# Side-chain swaps in a minibinder for a BTB domain-containing protein

The target is a BTB domain-containing protein from Endopterygota, possibly a single domain of it.

Target sequence: MAQRSHQYFSLRWNNYQNTMTSVFQQLREDLSFVDVTLSCEHGSLKAHKVVLSACSSYFQKLLLENPCKHPTIILPGDIIFTDLKTIIDFVYRGEIDVTESELQVSQLMSSL

Starting minibinder sequence: QRKFKPLKELKTEAQKKVYELVKLIFKLFISDPESMIEVTQFDENGNETAVFYVDKKGDIWEEIPN

Folding the sequences together gives this model.
Amino acid sequence: MAQRSHQYFSLRWNNYQNTMTSVFQQLREDLSFVDVTLSCEHGSLKAHKVVLSACSSYFQKLLLENPCKHPTIILPGDIIFTDLKTIIDFVYRGEIDVTESELQVSQLMSSL
Amino acid sequence: QRKFKPLKELKTEAQKKVYELVKLIFKLFISDPESMIEVTQFDENGNETAVFYVDKKGDIWEEIPN
């Protein structure tokens, strides 16, 4: 940790993380600035390249190597759409609540 | 200083189902190897009944109380 020999000020936005995540989630829900579509067998949803790239180096590399204005990424065929919606909400918010009845009994993910 | 110990197996089918969802999240969407996802289970009255953590390797942990 460096010592300081001059006066300085520290400015901190006390709710920065929550504000930013809430804004990005609202923008996705409004379909504002969305620039990528994630598709699975029974549905698709739109998202932001920058958000996917921030959480996933796989998506970052894929999107940088394929500079399409609005690409569609086809996910593995055994992913169901309700799980995709839940996952994307989690990625944007950093947390989710799920009930036992919302959890899938399917073992399709175990075959990946 | 948070400390964790391995959890050898999950107790309920509901826990196993949420574990599969967490594995899918890590597989497709979270690349950071240092990340863990905290899973907190609540009963119908909102009381916390279990907490466990899952890492990117799929290992399951519980936190050791201070």

All structures and binding outcomes here are computed predictions, not assay results.

## The binder's first helix and a later loop

Would A14I and F29N together disrupt binding to the target? No, predicted binding looks undisturbed, and the starting design remains the running best. In the binder's first helix, I14 keeps alanine's contact with target E100 and adds L103. Binder F29 sits among target L38, L52, F59, I87, I88 and V91, whereas the polar N29 leaves this hydrophobic pocket to hydrogen-bond with S57 and touch Y58. The whole binder also shifts, so the tie says little about either swap alone.

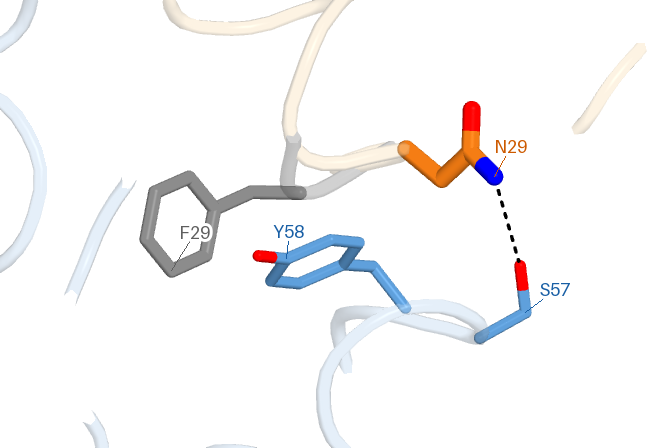
F29N near target S57 and Y58, with the old binder overlaid on the new pose, the old side chain gray, the new one orange and target residues blue. These views use one predicted model apiece and draw its polar contacts as dashes; the text follows the consensus of the predictions, so the two can differ.

Quick check on L28Y: gain, loss, or wash? A predicted gain, and this variant becomes the running best. Leucine at this helix position touches target P76 and I79. Tyrosine keeps both, reaches Y58, and hydrogen-bonds with D78 and, through backbone, with S56. Binder K27 also gains a salt bridge to target D78. A ring tipped with a hydroxyl plausibly suits a patch where nonpolar residues border an acid.

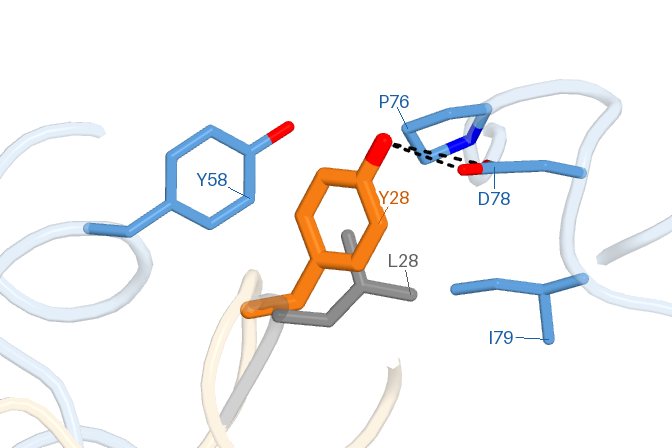
L28Y with target Y58, P76, D78 and I79.

Assume I64E were introduced. Is binding predicted to drop? No, it is predicted to stay level, and the swap is not kept. Neither residue at this binder loop position makes lasting contact with the target, which probably explains why the added charge matters so little.

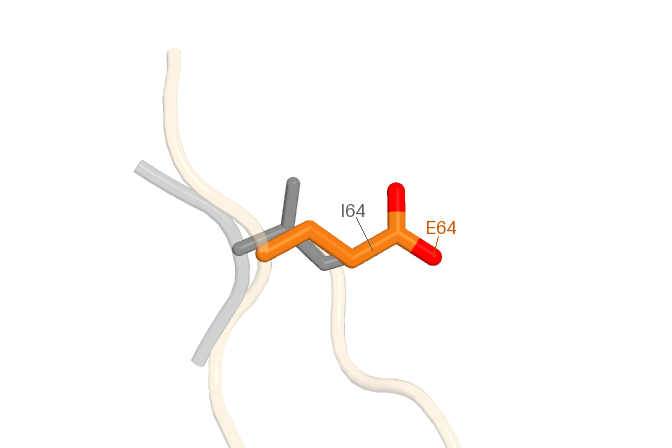
I64E, with no target residue close enough to draw.

## Along the helix face

Is binding preserved in the L21M, K27F variant? No, predicted binding is reduced, and both swaps are dropped. Binder M21 extends leucine's contacts with target D83 and I87 to T86, L103 and V105. However, binder F27 loses lysine's salt bridge to target D78 and finds no replacement, while binder Y28 loses its hydrogen bond to the same acid. Losing the hold on D78 is a plausible cause, though the swaps are not tested separately.

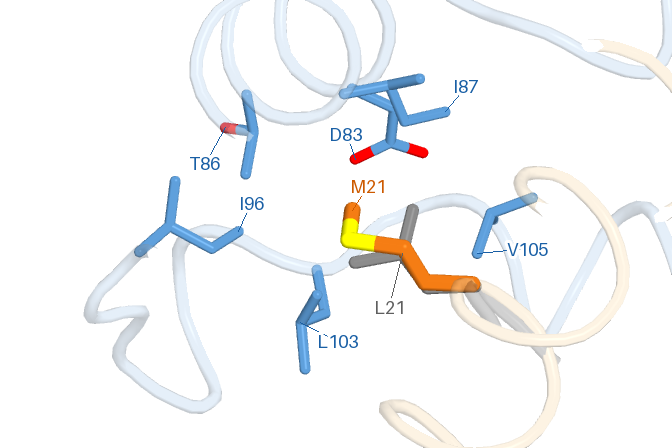
L21M with target D83, T86, I87, I96, L103 and V105.

Would V18A with F29Y disrupt binding? Yes, predicted binding weakens, so the running best stands. Binder V18 rests against target L103, which the shorter alanine only grazes. Binder Y29 keeps phenylalanine's contacts with target F59, I87, I88 and V91, but brings a hydroxyl into oily surroundings. The salt bridge from binder K27 also disappears. Either swap could be responsible.

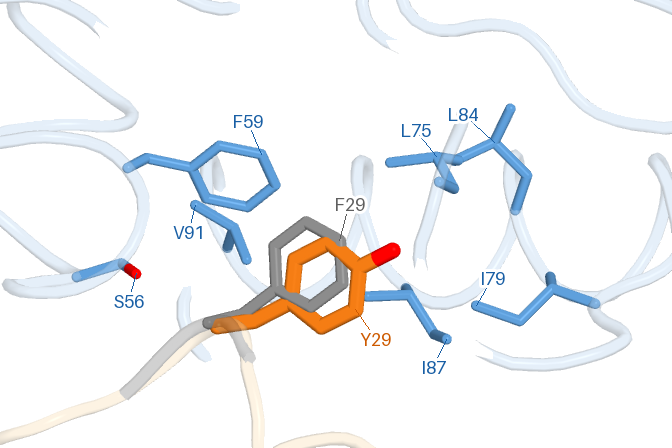
F29Y with target S56, F59, L75, I79, L84, I87 and V91.

What about F29L: gain, loss, or wash? A large predicted loss, and F29 stays. Binder L29 still touches target F59, I87 and V91 and adds a backbone hydrogen bond with S56, but it no longer reaches I88. Being hydrophobic is apparently not enough here: the pocket seems to need the size and shape of the ring.

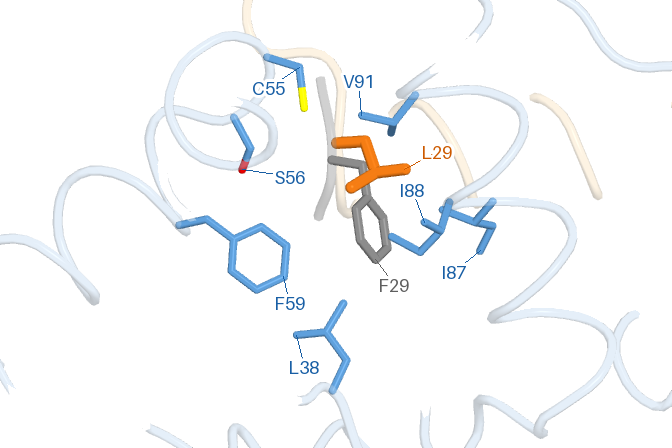
F29L with target L38, C55, S56, F59, I87, I88 and V91.

Assume L21I and F29R were introduced. Is binding predicted to drop? Yes, it is predicted to drop sharply, and neither is kept. Binder I21 gives up leucine's contacts with target D83 and I87 and only brushes T86, I96, V98 and L103. Binder R29 lies outside the pocket, against target Y58, with a backbone hydrogen bond to S57. Burying a charge is costly, which may explain its exit, but the loss cannot be assigned to one swap.

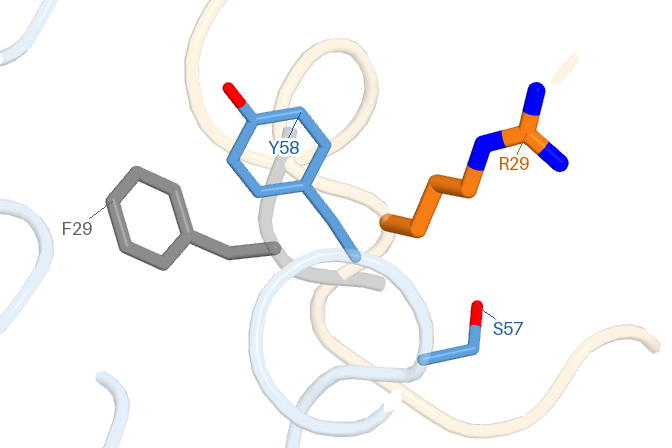
F29R near target S57 and Y58, with the old binder overlaid on the new pose.

Is binding preserved in the I25A variant? Yes, it is essentially preserved in the prediction, and the running best is unchanged. Binder I25 touches target I87 and F90, while alanine keeps only I87. Binder F29 meanwhile trades target V91 for L38 and L84. Bulk at position 25 appears dispensable, perhaps because nearby side chains adjust.

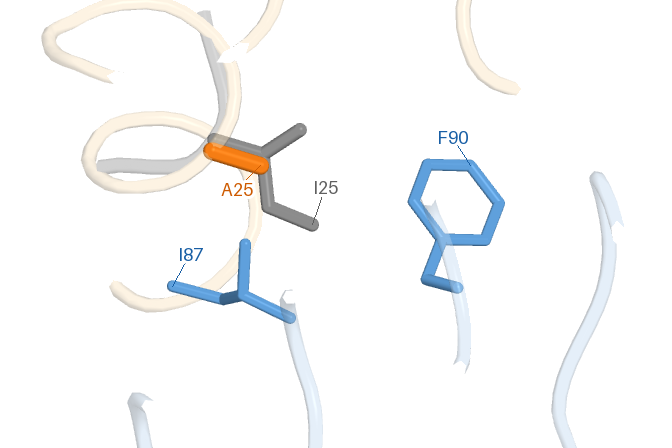
I25A with target I87 and F90.

## The helix end, adjoining loop and strand

Would I30F disrupt binding? Yes, predicted binding is badly disrupted, and the swap is discarded. In the loop just past the helix, binder I30 only skims target C55 and F90, and phenylalanine skims C55 alone. These faint contacts do not explain so large a loss.

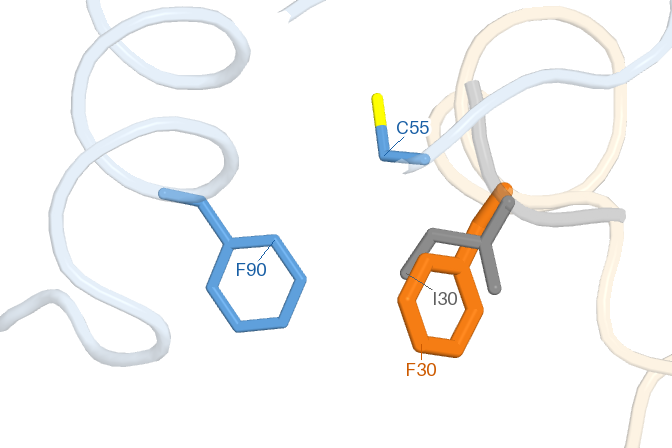
I30F with target C55 and F90.

Quick check on F29N by itself: gain, loss, or wash? A large predicted loss, so F29 is retained. Binder N29 hydrogen-bonds to the backbone of target I87 and touches F90 and V91, but loses F59 and I88. A small amide probably fills this hydrophobic pocket poorly. The earlier tie involving F29N came with I14, L28 and a shifted pose, so a swap's effect can depend on its setting.

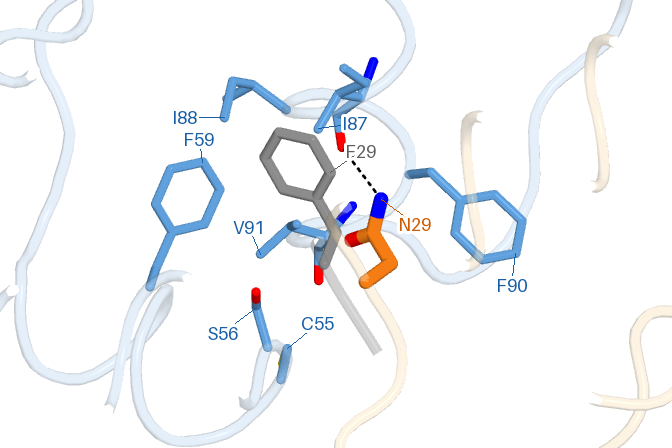
F29N with target C55, S56, F59, I87, I88, F90 and V91.

Assume I37M were introduced. Is binding predicted to drop? Yes, it is predicted to drop, and I37 stays. Both side chains reach from the binder's second strand to target F90, so the contacts offer no clear reason. The stiffer, branched isoleucine may suit a strand better than flexible methionine.

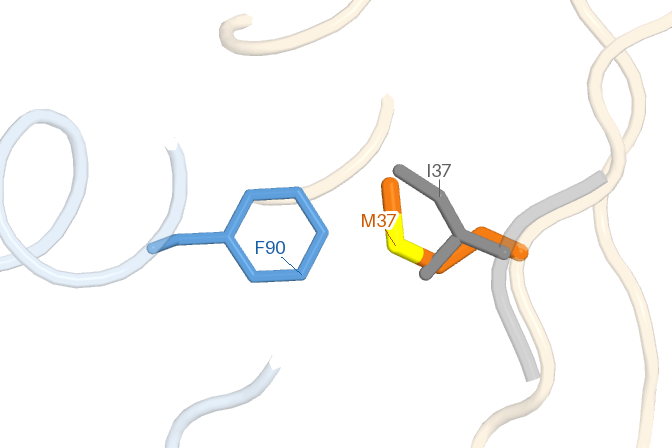
I37M with target F90.

## The helix and its neighbors from D78 to V105

Is binding preserved in the L21F, Y28F variant? Yes, predicted binding is essentially preserved, and the pair is not adopted. Binder F21 adds target T86, L103 and V105 to leucine's D83 and I87, and binder K17 gains hydrogen bonds to the backbone of target E100 and L103. Binder F28 keeps target P76, I79 and the S56 backbone bond, but loses Y58 and, lacking a hydroxyl, the bond to D78. A gain and a loss may be cancelling.

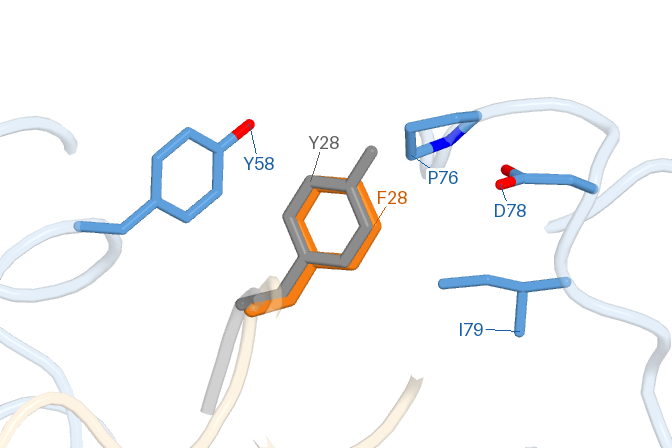
Y28F with target Y58, P76, D78 and I79.

Would A14R with L21F disrupt binding? No, the pair enhances predicted binding, and this variant becomes the running best. Where binder A14 simply touches target E100, arginine adds a salt bridge. Binder F21 again spreads across target D83, T86, I87, L103 and V105, binder K17 again bonds to the target backbone, and this time binder Y28 is retained. Both charge pairing and fuller packing could contribute.

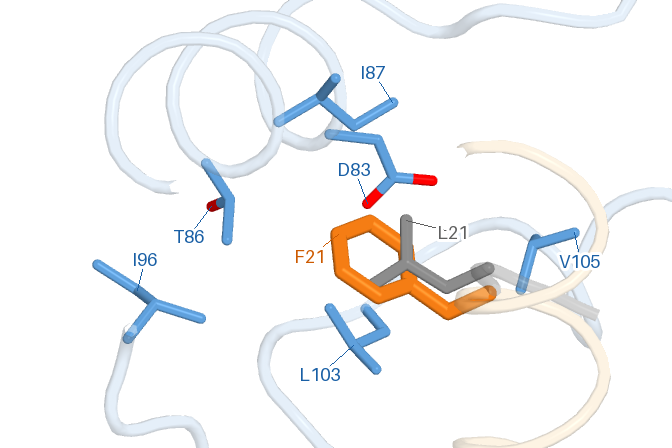
L21F with target D83, T86, I87, I96, L103 and V105.

Now take the reversal F21L: gain, loss, or wash? A predicted loss, so F21 stays. Binder L21 falls back to target D83 and I87, and binder K17 loses its backbone bonds to target E100 and L103. With R14 still present, this variant isolates a benefit from phenylalanine, probably through wider coverage and better placement of K17.

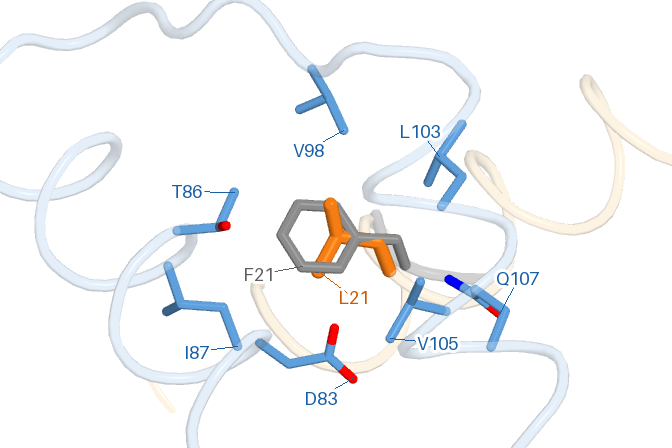
F21L with target D83, T86, I87, V98, L103, V105 and Q107.

Assume R14V and I30E were introduced. Is binding predicted to drop? Yes, it is predicted to drop, and both are set aside. Binder V14 still touches target E100 but cannot form arginine's salt bridge, and binder K17 again loses its backbone bonds. Binder E30 replaces isoleucine's faint contacts with hydrogen bonds to target C55 and S57. These apparently fail to compensate, although either swap might carry a cost.

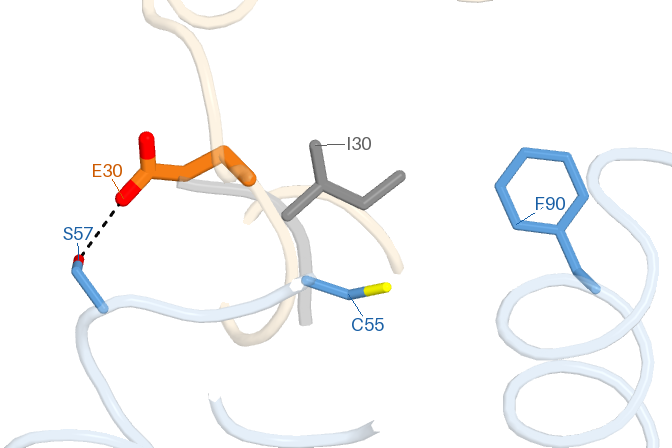
I30E with target C55, S57 and F90.

## The loop and the middle of the helix

Is binding preserved in the P33E variant? Yes, the prediction is essentially unchanged, and so is the running best. Neither proline nor glutamate at this binder loop position holds a contact with the target, so the tie is unsurprising.

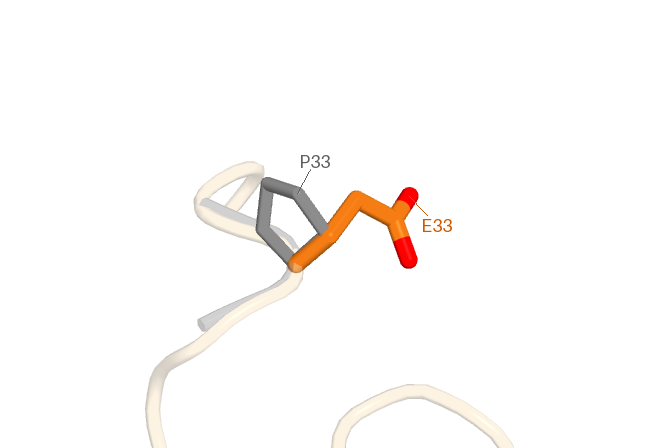
P33E, with no target residue near enough to show.

Would E20T disrupt binding? No, predicted binding looks undisturbed, and the swap is not carried forward. Both side chains lean from the binder's helix onto target V105. That contact apparently needs neither glutamate's length nor its charge.

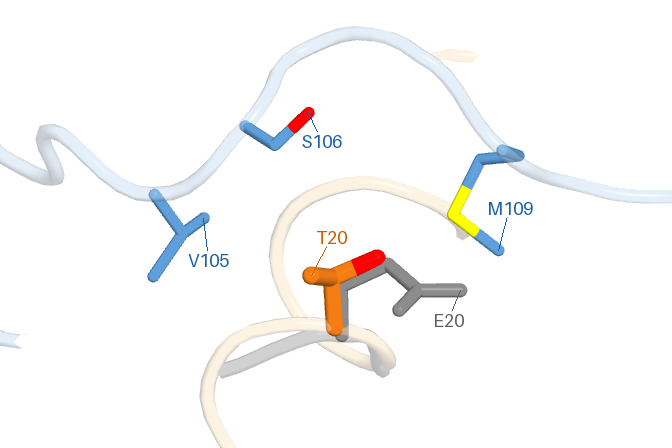
E20T with target V105, S106 and M109.

Quick check on V22I: gain, loss, or wash? A predicted wash, and V22 stays. Neither residue at this binder helix position steadily engages the target, so the extra carbon likely adds nothing to the interface.

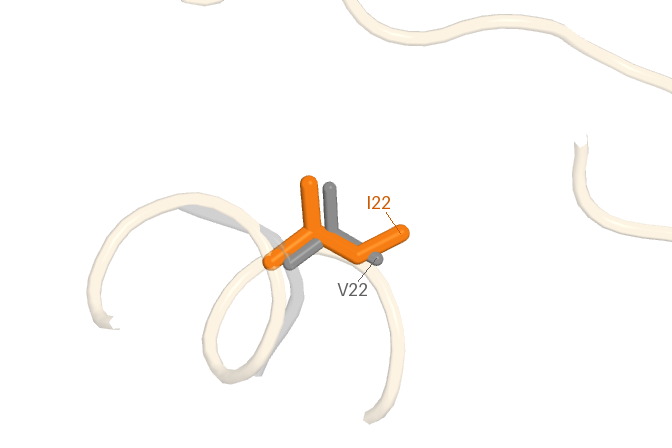
V22I, with no target residue within drawing range.

## What the target wants from a binder

The best design overall carries A14R, L21F and L28Y. Its predicted binding is far better than the starting design's, and its interface is modelled with confidence.

Final minibinder sequence: QRKFKPLKELKTERQKKVYEFVKLIFKYFISDPESMIEVTQFDENGNETAVFYVDKKGDIWEEIPN

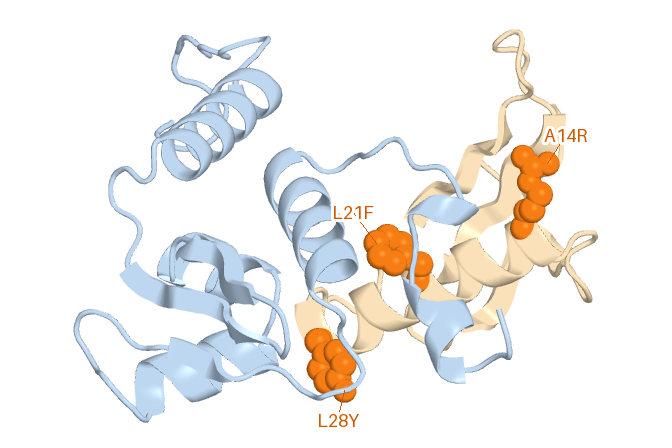
The whole final complex, with the target pale blue, the binder pale orange and side chains that differ from the start as orange spheres.

The predictions favor a binder helix presenting aromatic side chains at 21, 28 and 29. Phenylalanine at 29 fills the pocket formed by target F59, I79, L84, I87, I88 and V91. Phenylalanine at 21 covers the surface from target D83 and I87 to L103 and V105. Tyrosine at 28 lies on target P76 and I79 while hydrogen-bonding to D78.

Around this core, the favored design pairs positive charges with target acids, binder R14 with E100 and binder K27 with D78, though neither charge is tested alone. Binder K17 bonds to the backbone of target E100 and L103, binder S31 bonds to target C55 and S57, and isoleucine is preferred to methionine at binder 37, against target F90.

The predictions argue against smaller or polar residues at binder 29, phenylalanine at 30 and a return to leucine at 21, and they suggest caution about removing either salt bridge. Binder positions 20, 22, 25, 33 and 64 each tolerate the swap tried, with no predicted gain.